A phenylalanine on a loop of 5-formyltetrahydrofolate cyclo-ligase was the most distinctive residue of the site studied here, surrounded by side chains from several helices of a 91-residue minibinder. Binding was never measured, and every structure and outcome described below is a computational prediction.

The target sequence was: MNKKEKDLFRKKVLQIRRVMTADERRQKNDRIQRNITSLPAYQNAEIIMMYLNYWDEVETTGVAEETLKARKKLIIPFCQGETIIPCQIKNIKDDVQLGTFGIREPGPDYLHPIPPEEIDLILVPGVVFDRQGKRIGFGKGFYDRFLPQLRKDVCIIGLAYDCQLVEKIAAEDHDFKMSLLLTENGVIYVP

The starting binder sequence was: GPLDEIIEIMKEVVPGMTDDEVENFTVDFMQYHAEGGSGPSSAEETAEELIDFFNENADEDLEVVEPLTLEKALKIVELMEELAAEHLAEQ

Predicted structure:
Amino acid sequence: MNKKEKDLFRKKVLQIRRVMTADERRQKNDRIQRNITSLPAYQNAEIIMMYLNYWDEVETTGVAEETLKARKKLIIPFCQGETIIPCQIKNIKDDVQLGTFGIREPGPDYLHPIPPEEIDLILVPGVVFDRQGKRIGFGKGFYDRFLPQLRKDVCIIGLAYDCQLVEKIAAEDHDFKMSLLLTENGVIYVP
Amino acid sequence: GPLDEIIEIMKEVVPGMTDDEVENFTVDFMQYHAEGGSGPSSAEETAEELIDFFNENADEDLEVVEPLTLEKALKIVELMEELAAEHLAEQ
Repeated sequence: MNKKEKDLFRKKVLQIRRVMTADERRQKNDRIQRNITSLPAYQNAEIIMMYLNYWDEVETTGVAEETLKARKKLIIPFCQGETIIPCQIKNIKDDVQLGTFGIREPGPDYLHPIPPEEIDLILVPGVVFDRQGKRIGFGKGFYDRFLPQLRKDVCIIGLAYDCQLVEKIAAEDHDFKMSLLLTENGVIYVP
Repeated sequence: GPLDEIIEIMKEVVPGMTDDEVENFTVDFMQYHAEGGSGPSSAEETAEELIDFFNENADEDLEVVEPLTLEKALKIVELMEELAAEHLAEQ
């Protein structure tokens, strides 16, 4: 799929997500959090990476808080150049700062990278996911470059509202795929 | 407000964009910039990214009547920071 086709597909799906009401979004986010925290892969994971939600992305703040309460290690992304740097934080309020456009990022005292191969489970954002585990992001390619650095047995969760799922994306052979997709309607294991 | 000012600037560049199209473009860029956790970026670096994003995502059916200059992009980035601050205050 070329860049122009990806951009049109992104626009279409983002419009559908953007028109959800606040009540719908809240109900779906609550179900998603329960689906994540009930997952055996989450319960068994000790080192968990996730984005901190921005605008109308699936909310992760509740899962992040539950991760810390369970005494698991919480890892959040920090972008530098073309690279995601996974950084541990221990407090969602105290250990983060607001970056450009109000995005939450690790505070300056918490730019402590961990080896990517230590991560047991990662929640991955995206605009479109297909049922074969392929993902279209916003187009910067950060996750496409980062995911190959994880170890083979990592649990990679594409986190989305159901409206962001499509049957199939015309993807290149070397595109990285999710281990499973997780929405308000449950878990879809990728073959 | 800051979104109205962004709309005025963008219509100087692409007069055929609707208010909704400018708002969607604005939020799309802010989310694009934020992918993977924003990391440090100067206003000039962000404005250059905005210009690249605009040139690669412009609707082919709409006429661009002047370039999105660095001066205009820097102003839009400033307004995007104001818009983001308003959005956070409403949460």

That phenylalanine, target Phe101, met binder helices 2, 3 and 4. Helix 2 also ran past target Arg18, Tyr54 and Trp55, and the binder loop that followed it reached target Cys79, Arg135 and the segment from Phe138 to Lys140. Each design was made by editing the parent sequence, meaning the best binder up to that point.

The first design, p.Val27Ile, left predicted affinity about the same. Binder Val27, in helix 2, rested against target Arg18 and Trp55, and isoleucine kept both partners. The extra methylene group appeared to be tolerated without reaching anything new, and the starting sequence remained the parent.

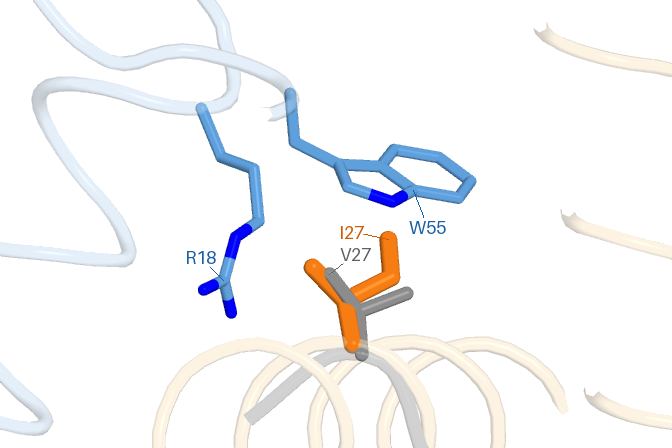
The p.Val27Ile edit beside target Arg18 and Trp55, with the old side chain in gray, the new one in orange and target residues in blue. Dashes in these pictures mark polar contacts in a single prediction; the text goes by what most predictions agree on, which may be fewer bonds.

With p.Glu35Asp, the modelled interaction was essentially unchanged in strength. In the loop after helix 2, binder Glu35 formed a salt bridge with target Arg135 and hydrogen bonds to the backbone of target Phe138, Gly139 and Lys140. The shorter aspartate retained only the packing against Phe138. The contacts did not explain why losing this network cost so little, and the edit was not kept.

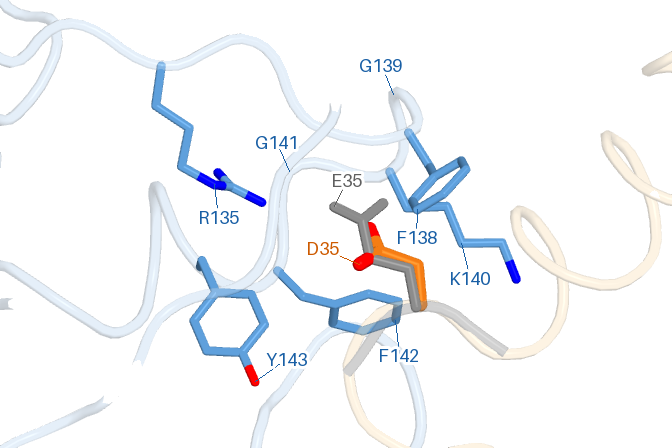
The p.Glu35Asp edit with target Arg135 and the segment from Phe138 to Tyr143.

Combining p.Tyr32Phe, p.Gly36His, p.Ser38Tyr and p.Thr46Glu gave a poorer predicted binder. In helix 2, residue 32 exchanged target Phe138 for Gly139 while staying against Lys140. In the loop, His36 reached target Pro125 and Tyr143 where glycine had made only glancing contact, and Tyr38 engaged as little as serine had. In helix 3, residue 46 left target Phe101 to form a hydrogen bond with Thr100. Binder Glu35 also lost its bond to target Gly139. Added bulk may have disturbed the loop, but no single edit could be blamed.

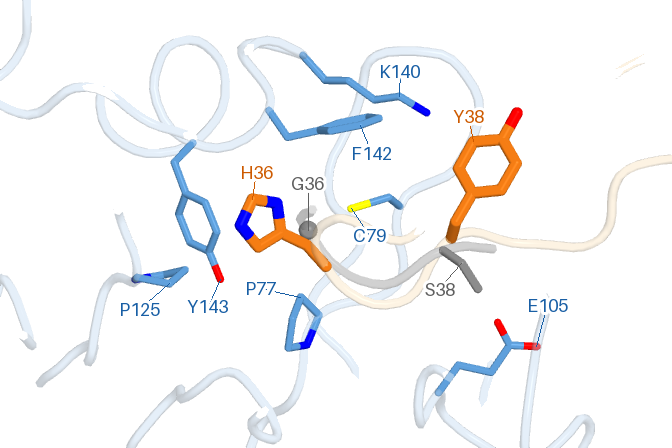
The p.Gly36His and p.Ser38Tyr edits among target residues including Cys79, Glu105, Pro125 and Tyr143.

The next design carried p.His33Phe, and predicted affinity rose. Binder His33, in helix 2, lay against target Thr100 and Phe101 and made a backbone hydrogen bond with target Lys140. Phenylalanine preserved these and also reached target Ile103, although binder Gln31 lost contact with target Tyr54. A nonpolar ring plausibly suited this largely hydrophobic patch better than an imidazole did. This design became the parent sequence.

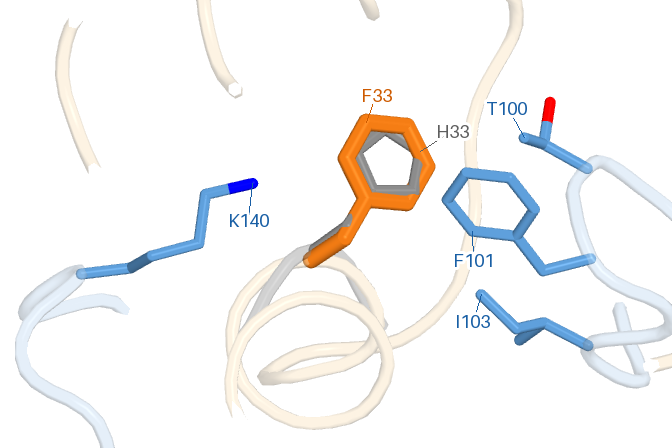
The p.His33Phe edit with target Thr100, Phe101, Ile103 and Lys140.

After p.Ala34Tyr, the modelled interaction got weaker. Binder Ala34, at the end of helix 2, sat against target Tyr54 and Ile103. Tyrosine kept both and added a hydrogen bond to the backbone of target Leu52, but binder Gln31, Tyr32 and Glu56 lost their packing with target Trp55, Gly139 and Lys3, respectively. The large ring seemed to fit only at the expense of the wider interface, and alanine stayed.

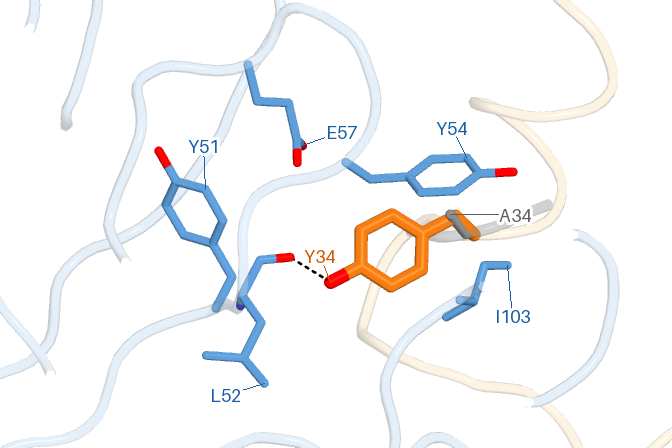
The p.Ala34Tyr edit with target Tyr51, Leu52, Tyr54, Glu57 and Ile103.

The p.Glu81Leu design was expected to be a weaker binder than its parent. From helix 4, binder Glu81 touched target Thr100 and Phe101 and formed a hydrogen bond with the Phe101 backbone. Leucine, whose side chain cannot make such a bond, kept only the packing against Phe101. Binder Gln31 also traded a hydrogen bond with target Tyr54 for packing, and binder Glu35 no longer leaned on target Lys140. The exposed backbone of Phe101 probably favored a polar partner, and the edit was dropped.

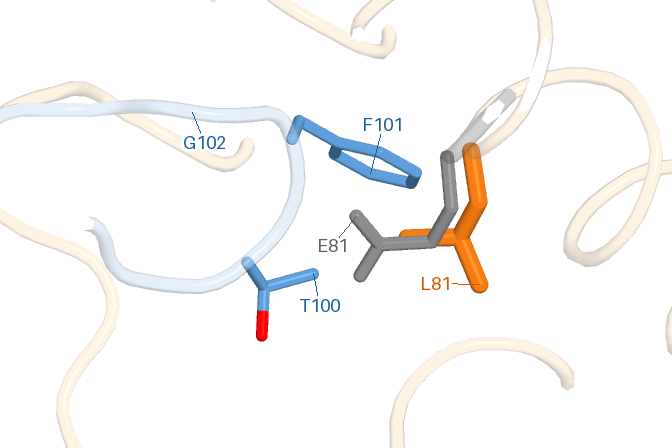
The p.Glu81Leu edit beside target Thr100, Phe101 and Gly102.

With p.Ser38Gly, the modelled interaction got stronger. The binder's loop serine had touched target Ile103 and formed a hydrogen bond with target Glu105. Glycine instead bonded backbone to backbone with target Cys79, while binder Gly39 picked up a backbone hydrogen bond to Glu105. Binder Phe33 lost its bond to target Lys140. Glycine permits conformations that other residues disfavor, which may have let the loop settle against the target's strands. The edit was carried forward.

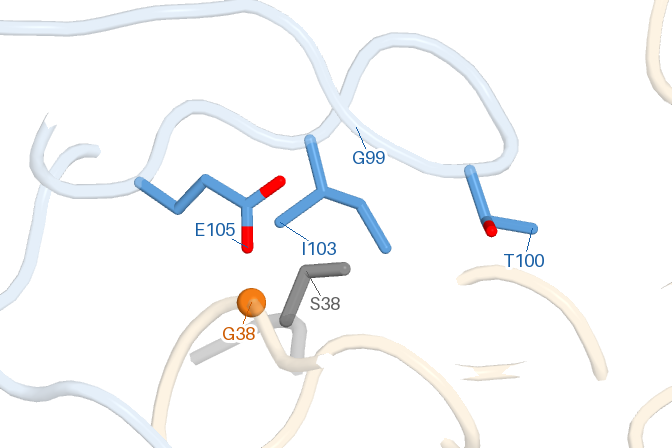
The p.Ser38Gly edit with target Gly99, Thr100, Ile103 and Glu105.

Introducing p.Leu88Ile made no appreciable difference to predicted affinity. Binder Leu88, late in helix 4, only grazed target Leu98 and Gly102, whereas isoleucine sat more closely against Gly102. This peripheral contact was apparently too minor to matter alone, and the parent sequence stood.

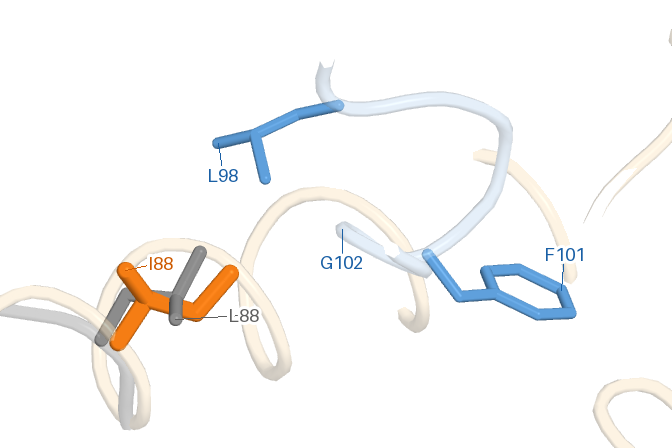
The p.Leu88Ile edit near target Leu98, Phe101 and Gly102.

When p.Ala34Tyr was made in the parent sequence containing Gly38, predicted affinity fell sharply. Tyrosine again kept alanine's contacts with target Tyr54 and Ile103 and bonded to the backbone of target Leu52, this time also touching target Glu57. These gains did not account for the result. Together with the earlier design, it suggested that there was too little room here to hold a large ring without strain.

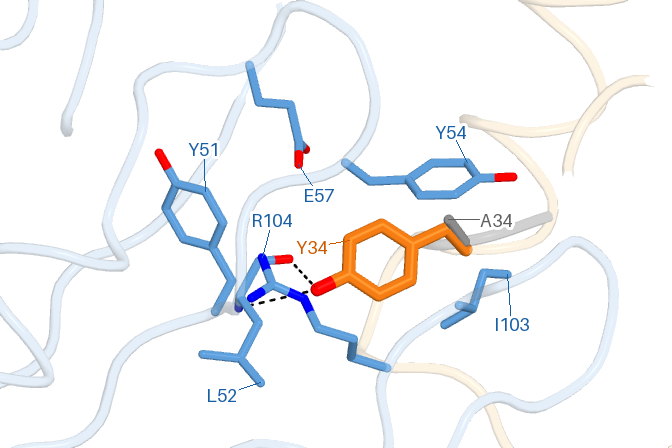
The p.Ala34Tyr edit among target residues including Leu52, Tyr54, Glu57, Ile103 and Arg104.

A design with p.Asn24Tyr, p.Val27Ala, p.Ala34Val and p.Glu35Trp was a far poorer predicted binder. Residue 24 gave up its hydrogen bond to target Arg18 and lay along target Lys11, Leu14, Gln15 and Arg18, bonding to the Lys11 backbone. Binder Ala27 kept target Trp55 but lost Arg18, and binder Val34 added target Phe101. Tryptophan at 35 replaced the glutamate's polar network with broad packing, including target Tyr51, Tyr54 and Pro77, and a hydrogen bond to target Glu57. The binder shifted on the target, and its Asp28 and Gln31 lost their polar links to Arg18. The new bulk may have forced this displacement, though the edits could not be separated.

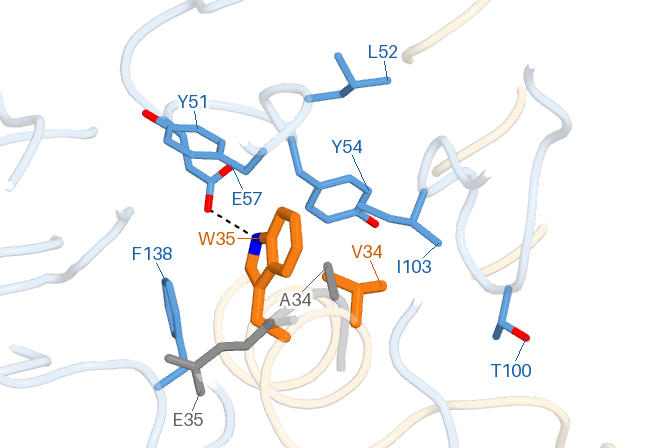
The p.Glu35Trp and p.Ala34Val edits among target residues including Tyr51, Tyr54, Glu57, Ile103 and Phe138.

A design with p.Val27Ile, p.Glu81Asn, p.Leu83Tyr and p.Leu88Ile was a better predicted binder. Binder Ile27 held the same partners as valine. In helix 4, Asn81 lost target Thr100 but preserved the packing and backbone hydrogen bond with target Phe101. Binder Tyr83 lay against target Trp55, which leucine had scarcely reached, and binder Ile88 met target Gly102. Binder Gln31 also regained its packing with target Tyr54. The isoleucine edits had each been neutral alone, which pointed to Asn81, Tyr83 or a joint effect. All four edits entered the parent sequence.

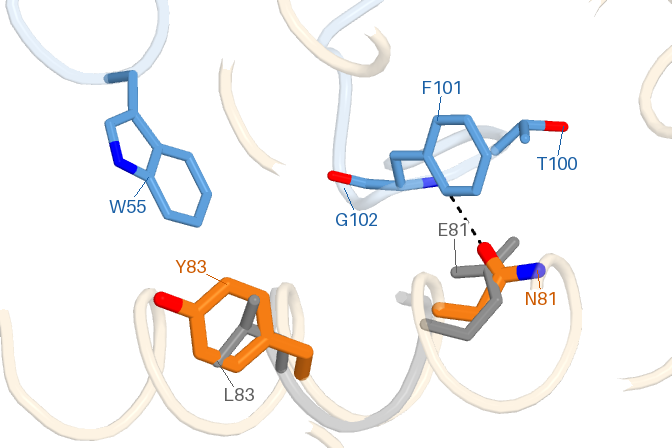
The p.Glu81Asn and p.Leu83Tyr edits with target Trp55, Thr100, Phe101 and Gly102.

The p.Gly37Trp edit made the modelled interaction weaker. In the binder loop, Gly37 had only brushed the target. Tryptophan spread across target Ile76, Pro77 and Ile103 to Pro106, with hydrogen bonds to the backbones of target Cys79 and Arg104. However, binder Gly38 lost its own bond to Cys79, and binder Pro40 left target Phe78. The indole probably disrupted a loop arrangement worth more than the surface it covered, and glycine was retained.

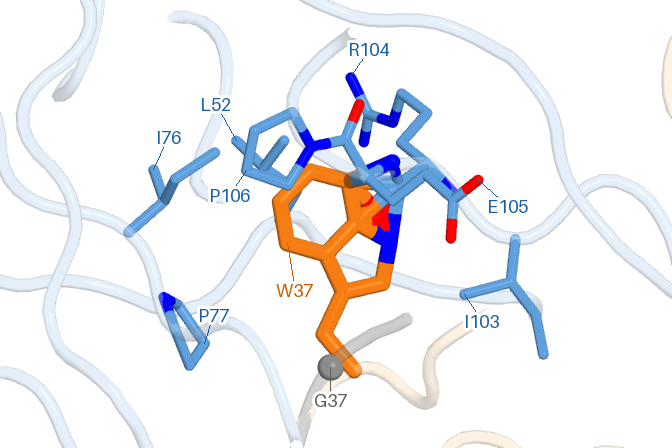
The p.Gly37Trp edit with target Leu52, Ile76, Pro77 and Ile103 to Pro106.

Following p.Phe33Gln, predicted affinity held roughly level. Glutamine stayed against target Phe101, lost target Thr100 and Ile103, and formed a hydrogen bond with target Lys140, against which binder Glu35 no longer packed. The polar bond may have offset the lost packing, so an aromatic ring did not appear essential here. The parent sequence kept Phe33.

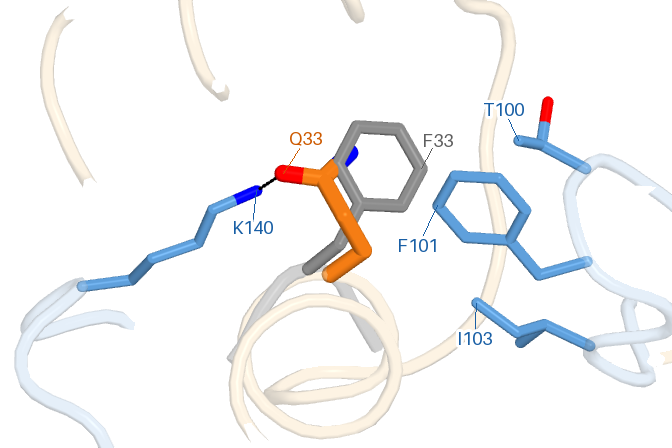
The p.Phe33Gln edit beside target Thr100, Phe101, Ile103 and Lys140.

The p.Glu49Gln design was expected to bind about as well as its parent. The salt bridge from binder Glu49, in helix 3, to target Lys140 became a hydrogen bond. Binder Phe33 regained its backbone bond to that lysine, while binder Glu35 lost its packing against it. A neutral polar partner seemed sufficient, but the edit was not adopted.

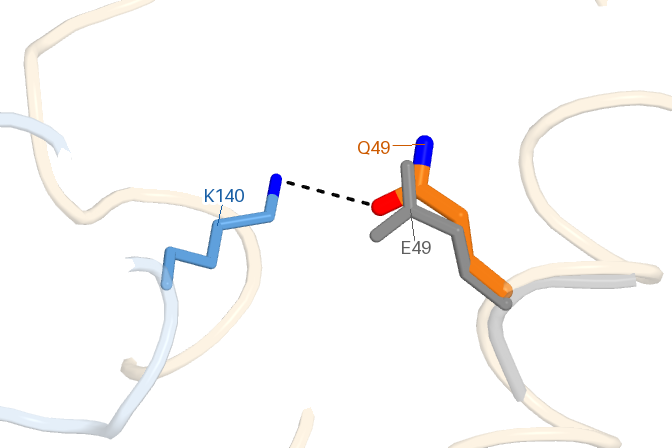
The p.Glu49Gln edit and target Lys140.

Together, p.Asn24Asp, p.Met30Phe, p.Asn81Thr and p.Ile88Val made the modelled interaction much weaker. In helix 2, Asp24 turned a hydrogen bond with target Arg18 into a salt bridge, and Phe30 kept methionine's contacts with target Tyr54, Trp55 and Phe101. In helix 4, Thr81 lost the hydrogen bond and most contact with Phe101, and Val88 lost target Gly102. Elsewhere, binder Gly36 gained a backbone bond with target Cys79, while binder Gln31 and Asn57 lost contacts with target Tyr54 and Lys11, respectively. A loosened helix 4 and crowding by the rigid ring at 30 were both plausible causes, but neither was isolated.

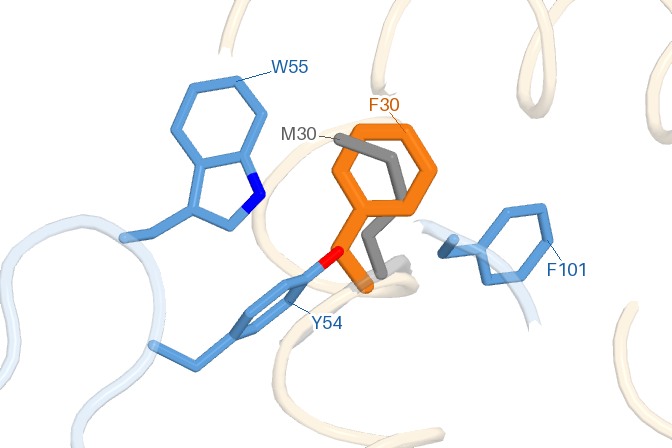
The p.Met30Phe edit with target Tyr54, Trp55 and Phe101.

With p.Glu56Tyr, predicted affinity was little changed. Binder Glu56, in helix 3, lay against target Lys3 and formed a salt bridge with it. Tyrosine kept only the packing, and binder Asn57 lost its backbone bond to target Lys11. This charge pair appeared dispensable, although the edit offered no gain and was not kept.

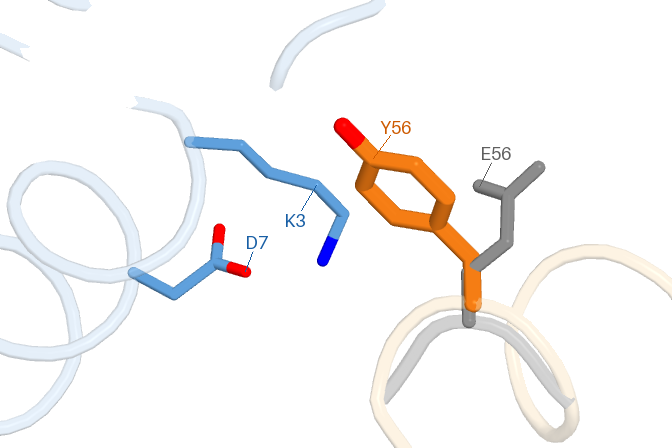
The p.Glu56Tyr edit near target Lys3 and Asp7.

The p.Tyr83Val edit gave a comparable predicted binder. Valine largely withdrew from target Trp55, and binder Asn57 again lost its bond to target Lys11. The aromatic contact at 83 therefore seemed unlikely to explain the earlier four-edit gain by itself. The parent sequence retained tyrosine.

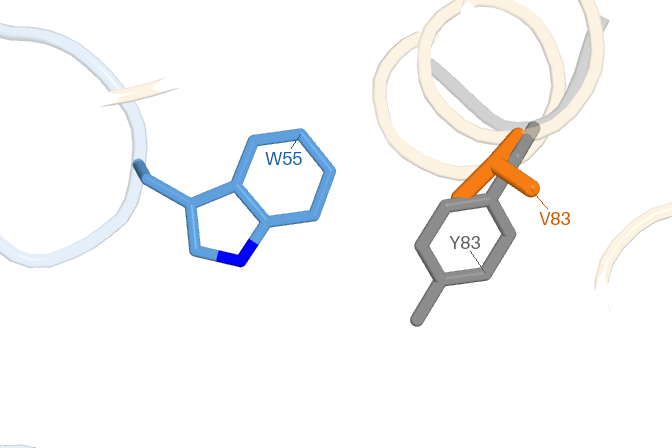
The p.Tyr83Val edit and target Trp55.

The best design overall carried p.Val27Ile, p.His33Phe, p.Ser38Gly, p.Glu81Asn, p.Leu83Tyr and p.Leu88Ile. It was expected to be a far stronger binder than the starting design, and its interface was predicted with confidence.

Its sequence was: GPLDEIIEIMKEVVPGMTDDEVENFTIDFMQYFAEGGGGPSSAEETAEELIDFFNENADEDLEVVEPLTLEKALKIVELMNEYAAEHIAEQ

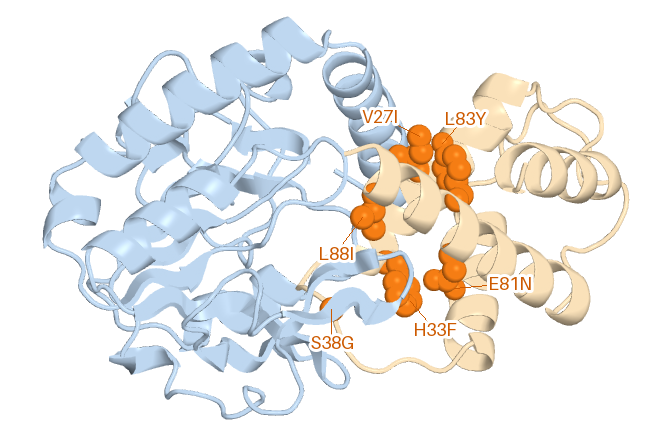
The whole final complex, with the target in pale blue, the binder in pale orange and side chains that differ from the start as orange spheres.

The predictions favored a binder that enclosed target Phe101 with mostly nonpolar side chains, here Phe29, Met30, Phe33, Thr46, Val77, Met80 and Ala84, while binder Asn24, Asp28 and Gln31 offered polar partners to target Arg18. Many of these were never edited alone, so their roles rested on the modelled structure. At binder position 33, phenylalanine improved on histidine, and glutamine later did about as well as phenylalanine. Position 81 appeared to need a polar side chain able to reach the Phe101 backbone, as glutamate and asparagine did. Small residues were favored where helix 2 ended and the loop met target Cys79, namely alanine at 34 and glycine at 37 and 38. Binder positions 27, 83 and 88 tolerated the single hydrophobic replacements tried, and the salt bridges from 35, 49 and 56 could each be lost at little predicted cost. The predictions argued chiefly against removing the hydrogen bond at 81 and against placing large aromatic side chains at 34 or in the adjoining loop, even where they made new contacts.